# Antibody variants against ribosomal protein uL29

An arginine on a helix crowded with other arginines lay at the centre of the modelled binding site. The target was large ribosomal subunit protein uL29 from Verrucomicrobiota, and the binder was an antibody Fv.

Target sequence: MKFKEISEMSSDELRTKKRDMRQESLHLRLQQQSGQLEQPSRLRLIRREVARIETILSQRDAKAEKK

Starting design: VH: EVQLVESGGGLVQPGGSLRLSCAASGFTLSKADTNWVRQAPGKGLEWVGEIINIFLFDTTHYAESVKGRFTISRDDSKNSLYLQMNSLKTEDTAVYYCARAEYVLDDNGNFYEIMDPWGQGTTVTVSS VL: DIVMTQTPLSLSVTPGQPASISCKSSQSLLNELGDDDLNWVLQKPGQSPQRLIYEASNRDSGVPDRFSGSGSGTDFTLKISRVEAEDVGVYYCMQSFSLRTFGQGTKLEIK

Predicted starting complex, target first:
Amino acid sequence: MKFKEISEMSSDELRTKKRDMRQESLHLRLQQQSGQLEQPSRLRLIRREVARIETILSQRDAKAEKK
Amino acid sequence: EVQLVESGGGLVQPGGSLRLSCAASGFTLSKADTNWVRQAPGKGLEWVGEIINIFLFDTTHYAESVKGRFTISRDDSKNSLYLQMNSLKTEDTAVYYCARAEYVLDDNGNFYEIMDPWGQGTTVTVSS
Amino acid sequence: DIVMTQTPLSLSVTPGQPASISCKSSQSLLNELGDDDLNWVLQKPGQSPQRLIYEASNRDSGVPDRFSGSGSGTDFTLKISRVEAEDVGVYYCMQSFSLRTFGQGTKLEIK
């Protein structure tokens, strides 16, 4: 996702996206273990996107708590 | 400051076992991906394996040369990573490094992977 | 596994002169976002490795601008515009497209 797209998403939308990507990573890991994975870079991209979502959510949660 | 420190290296006979430790300070190890990389004497770097962050289920992956013999685990209460090495072979002789891989978001909105710190390394010698 | 092949395996360079290292992968490293999952790593004598370049051409923080990476797909190049004494060490390309694999390394020495 581009930075503009992710920065405009609500925290609930981000949590939903994170959940869906985590589920996808489990399916891709199983495919990798069985030798059926067609796009190995997809696992790396999911790791990147989940990390980005988590960073943004943590920043938003920290701001809300200090108020 | 962020730091990784390896320990547990030593001399072991072929077929033996050894457990390496990697202690993290200055960051939460479970929120980062962590890698083991080794370097045999006079040789280049070889990736050994990884453990993925807690948000992706602590998934582990291994190089084919060590799969089934080596196990990576993490103890979050000690902020430490472990490499359990079983059925050791002479070709496992190397300096073993741990290294953090983590994504960061800077103040300008740039998002990129950092790959630091690396530990100082711990030496494993597998010899009769 | 993705095989990474570096050339040359050794360089001897006069200070102030340029250096160039080639890296070829056995398959494309171009990911779904259009970035190449290719890294350059330096190990200075007696030190732990450190990454210089990620995504083929992006310098890590604190890496001098005399280091530049280029290439896409399967062919990549690291260039040092003016080699300095502190640049000695072994340079590795490393793919991160599928797990991780290092090239053989290129030893850079000063004449």

All structures and binding outcomes described here were computed, not measured. Numbering is sequential along each chain and follows no antibody scheme. Antibody residues are labelled heavy or light, and all others belong to the target.

The central arginine, R47, initially formed salt bridges with heavy D33 and heavy E50. CDR-H2 lay against R22 and L26, CDR-H3 reached along the helix from R44 to T55, and CDR-L1 covered L45.

## Step 1. Light L33E

Light L33, in CDR-L1, rested against target L45. After its mutation to glutamate, predicted binding improved over the starting design, and the mutation was carried forward. The glutamate kept the L45 contact and formed a salt bridge with R52. That pairing probably outweighed the nearby like charge of E49, although other contacts also shifted: heavy F55 gained packing, while the salt bridges of heavy E113 with R44 and light E32 with R42 disappeared.

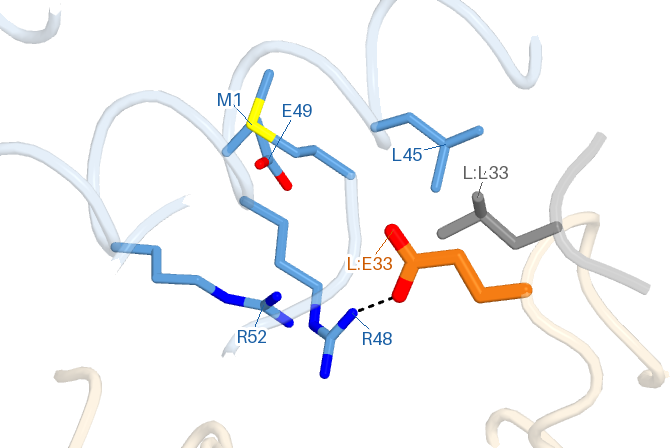
Light L33E is shown near target L45, E49 and R52, with the old side chain gray, the new one orange and target residues blue. Here and below, any dashes link polar atoms that lie close in one sampled model; a bond that most other predictions lack is treated as absent in the text.

## Step 2. Heavy F57A

Alanine replaced heavy F57, a CDR-H2 residue lying against target R22 and L26. The change hurt predicted binding relative to the best design so far and was dropped. No reliable bound arrangement emerged, so new contacts could not be assigned. A methyl group was presumably too small to cover the leucine and the arginine's hydrocarbon stem.

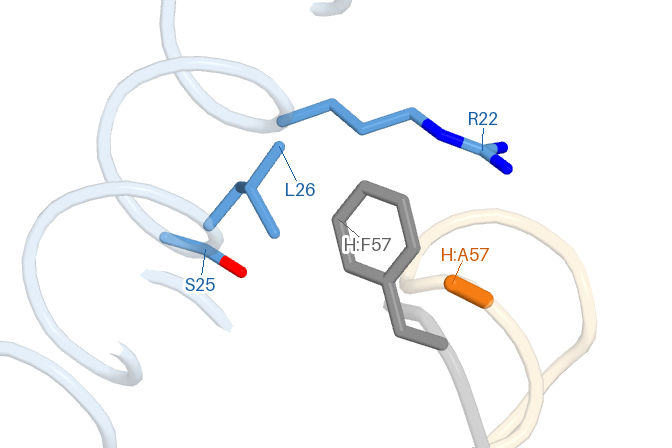
Heavy F57A is shown with target R22, S25 and L26.

## Step 3. Light D35E

Light D35, in CDR-L1, only grazed target R48. Lengthening it to glutamate left predicted binding about as it was, and aspartate stayed. The longer side chain formed a salt bridge with R48, but the cost of ordering and partly desolvating it may have cancelled the gain.

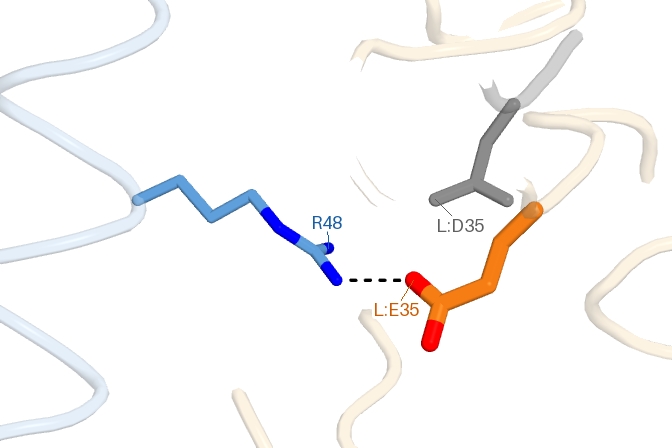
Light D35E is shown with target R48.

## Step 4. Heavy Y103D

Heavy Y103, in CDR-H3, sat against target A51. After its mutation to aspartate, predicted binding was sharply reduced, and tyrosine was retained. The variant could not be placed on the target with confidence. Alanine leaves a shallow nonpolar patch on a helix, which probably suited a broad ring much better than a short, strongly hydrated acid.

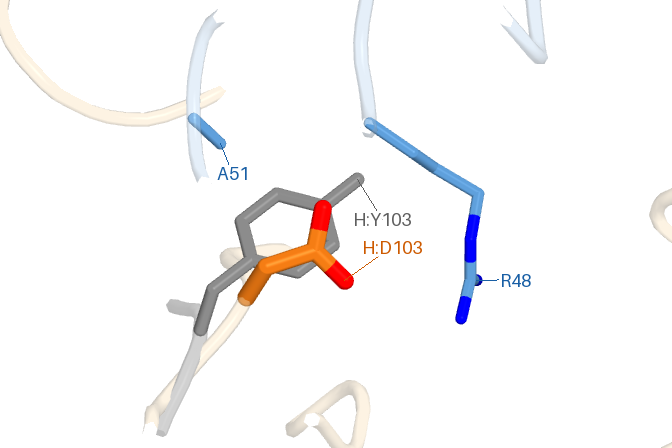
Heavy Y103D is shown with target R48 and A51.

## Step 5. Heavy F55K

Lysine replaced heavy F55 of CDR-H2, which touched target K18, R22 and V50 and hydrogen-bonded to R22 through its backbone. The change hurt predicted binding severely and was discarded. The complex was too uncertain for its contacts to be read. The likely causes were the loss of aromatic packing and the addition of positive charge beside K18 and R22.

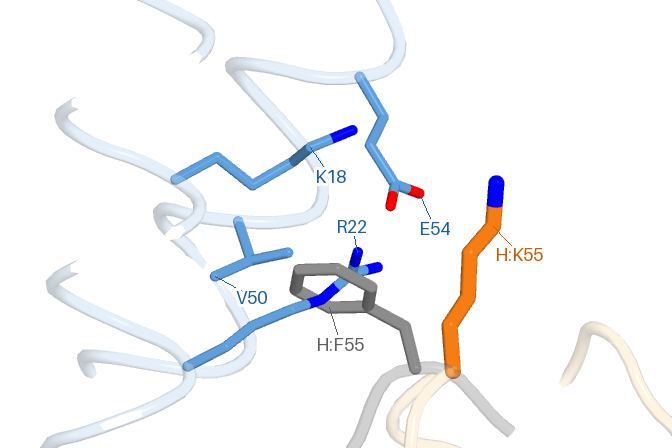
Heavy F55K is shown with target K18, R22, V50 and E54.

## Step 6. Heavy L56D

Heavy L56, next along CDR-H2, leaned on target R47. Exchanging it for aspartate greatly weakened predicted binding, so leucine remained. No dependable binding geometry was obtained. Although an acid might seem a natural partner for arginine, this position probably needed nonpolar bulk against the side chain's stem.

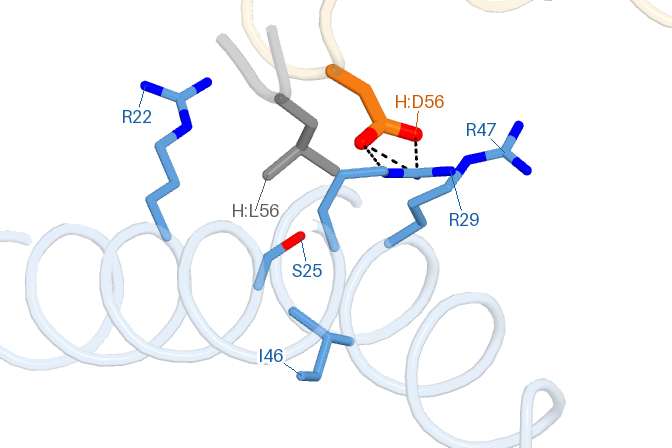
Heavy L56D is shown with target R22, I46 and R47.

## Step 7. Heavy F111E

Heavy F111, in CDR-H3, spanned target R48, A51 and R52. After its mutation to glutamate, predicted binding was reduced, and the variant was set aside. The glutamate lay against R52 and formed a salt bridge with it, but no longer covered R48 or A51. Heavy Y103 also gained contact with R52, and heavy E113 paired with R44. These additions apparently did not make up for the ring's wider coverage.

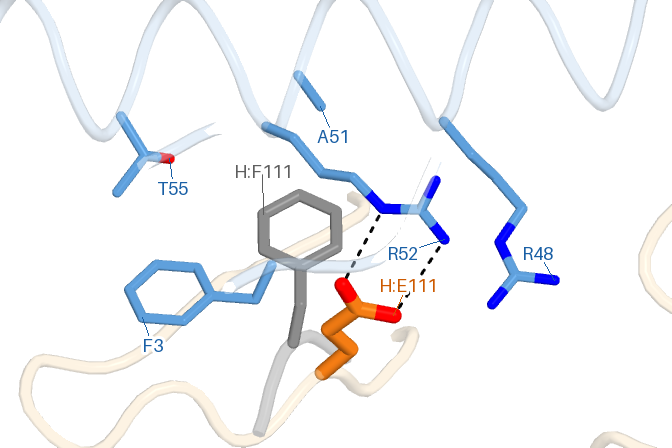
Heavy F111E is shown with target R48, A51 and R52.

## Step 8. Heavy N108S

Serine replaced heavy N108, a CDR-H3 residue with no consistent target contact. The change was essentially neutral for predicted binding and was not kept. Serine made no lasting contact either, suggesting that the position lay outside the interface.

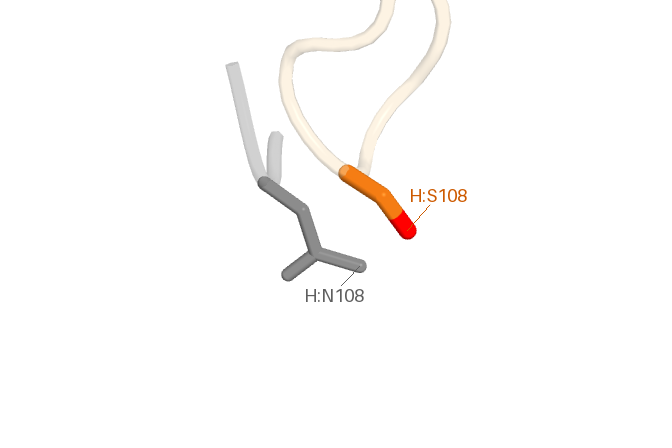
Heavy N108S is shown with no target residue close enough to be drawn.

## Step 9. Light E32L

Light E32, in CDR-L1, lay against target L45. Substituting leucine left predicted binding much the same, and glutamate stayed. The new side chain only brushed L45, so its greater hydrophobicity probably buried little extra surface.

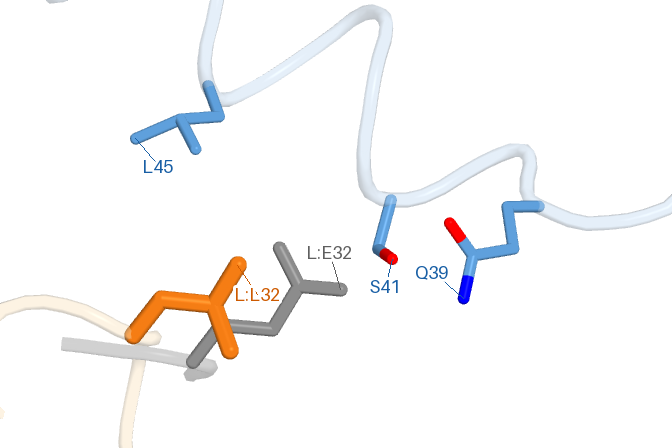
Light E32L is shown with target Q39, S41 and L45.

## Step 10. Heavy T59A

Heavy T59, in CDR-H2, touched target R29. After its mutation to alanine, predicted binding appeared unchanged, and threonine was retained. Alanine still reached R29, suggesting that the hydroxyl was dispensable. Elsewhere, light F97 gained contact with S41, while light E33 lost its salt bridge to R52.

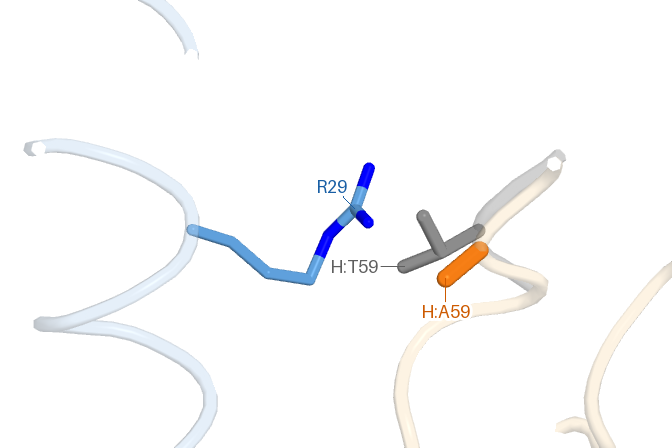
Heavy T59A is shown with target R29.

## Step 11. Heavy I52M

Methionine replaced heavy I52, a CDR-H2 residue resting on target R47. The change helped predicted binding and joined light L33E in the best design so far. Methionine settled against L43, perhaps because its longer, unbranched chain could reach that nonpolar surface. A wider adjustment may also have contributed: heavy D33 packed against R47, the backbone of heavy T60 hydrogen-bonded to Q32, and heavy K67 formed a salt bridge with E38.

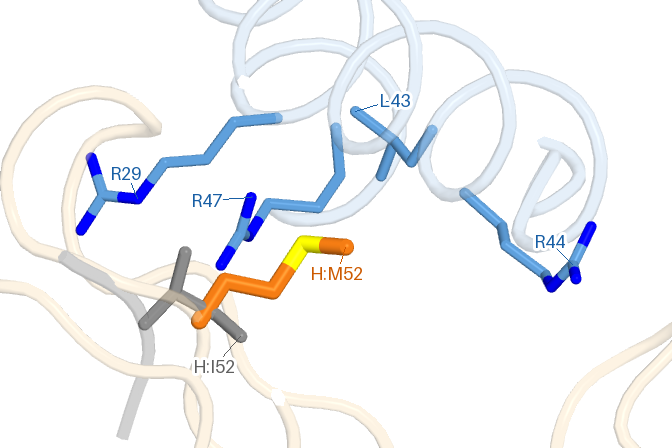
Heavy I52M is shown with target R29, L43, R44 and R47.

## Step 12. Light N31D

Light N31, in CDR-L1, made only glancing contact with target R48. Converting it to aspartate strengthened predicted binding, and the mutation was carried forward. The aspartate formed a salt bridge with R48, and light D35 gained one with K2. Because asparagine and aspartate are nearly the same shape, the benefit probably came from adding complementary charge without extra bulk.

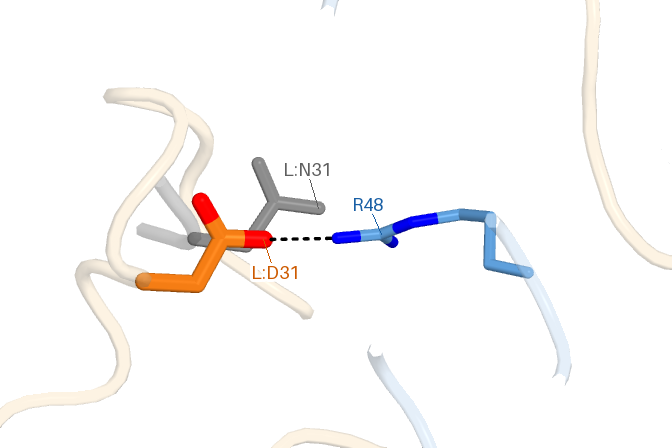
Light N31D is shown with target R48.

## Step 13. Light E33D

By this point, light E33 paired with target R48 and R52, hydrogen-bonded to the backbone of M1 and sat near E49. After it was shortened to aspartate, predicted binding appeared unchanged, so glutamate remained. Aspartate preserved those bonds, lay against M1 and avoided E49, while heavy H61 lost a hydrogen bond to Q32. Negative charge seemed to matter more here than length.

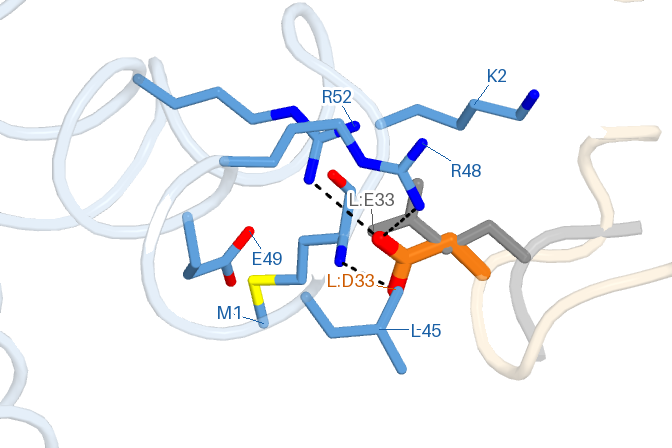
Light E33D is shown with target M1, R48, E49 and R52.

## Step 14. Light S96E

Glutamate replaced light S96 of CDR-L3, which hydrogen-bonded to target R44 through both backbone and side chain. The change was roughly neutral for predicted binding and was not adopted. Glutamate kept the backbone bond, lay along R44 and formed a salt bridge with it. Trading an existing hydrogen bond for an ion pair may have offered little net gain.

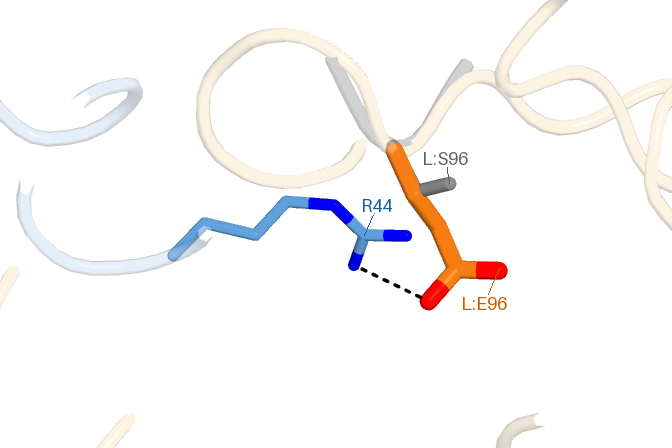
Light S96E is shown with target R44.

## Step 15. Heavy F55Y

Heavy F55 still contacted target K18, R22 and V50, with its backbone bonded to R22. Mutation to tyrosine left predicted binding about as it was, and phenylalanine stayed. Tyrosine preserved these contacts and added a hydrogen bond to the backbone of K18. Together with the lysine result, this suggested that the ring supplied the useful interaction and the hydroxyl added little.

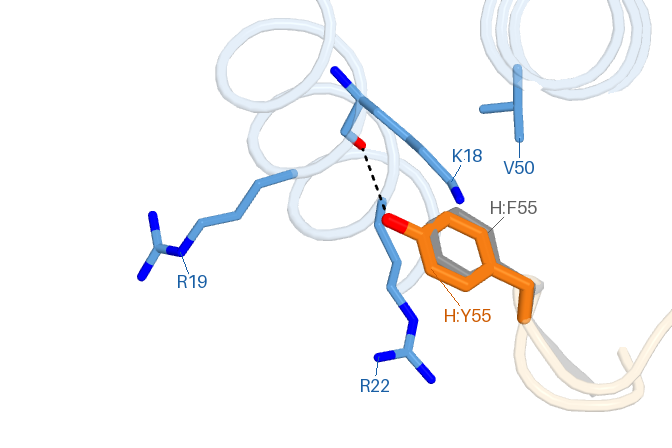
Heavy F55Y is shown with target K18, R19, R22 and V50.

## Step 16. Heavy E113K

Heavy E113, in CDR-H3, now formed a salt bridge with target R47. After its mutation to lysine, predicted binding was greatly reduced, and the variant was rejected. No trustworthy model of the complex resulted. The reversal presumably replaced attraction with repulsion in the middle of the arginine cluster.

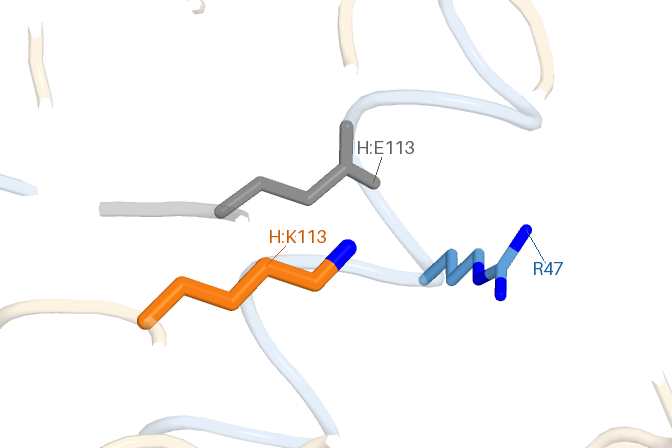
Heavy E113K is shown with target R47.

## The best design and what the predictions favored

The best design overall combined heavy I52M with light N31D/L33E. Its predicted binding was far better than that of the starting design, and its interface was modelled with moderate confidence.

Final design: VH: EVQLVESGGGLVQPGGSLRLSCAASGFTLSKADTNWVRQAPGKGLEWVGEIMNIFLFDTTHYAESVKGRFTISRDDSKNSLYLQMNSLKTEDTAVYYCARAEYVLDDNGNFYEIMDPWGQGTTVTVSS VL: DIVMTQTPLSLSVTPGQPASISCKSSQSLLDEEGDDDLNWVLQKPGQSPQRLIYEASNRDSGVPDRFSGSGSGTDFTLKISRVEAEDVGVYYCMQSFSLRTFGQGTKLEIK

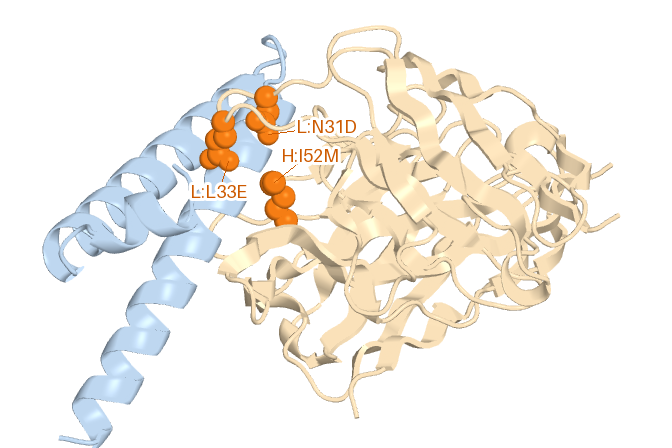
The final complex is shown with the target pale blue, the binder pale orange and the side chains that differ from the start as orange spheres.

The predictions favored acidic side chains facing the target's basic helix: aspartate at light 31 for R48, either acid at light 33 for R48 and R52, and glutamate at heavy 113 for R47. Heavy D33 and light D37 also paired with this helix but were never varied. Further salt bridges from light D35E or light S96E brought no clear benefit.

Beside these charges, the predictions favored nonpolar packing from the heavy chain: methionine at heavy 52, leucine at heavy 56, and aromatic rings at heavy 55, 57, 103 and 111. Heavy 59, heavy 108 and light 32 tolerated the substitutions tried. The changes to avoid were lysine at heavy 55 or 113, removal of the ring at heavy 57, and acids in place of the packing residues at heavy 56, 103 or 111, even with a target arginine close by.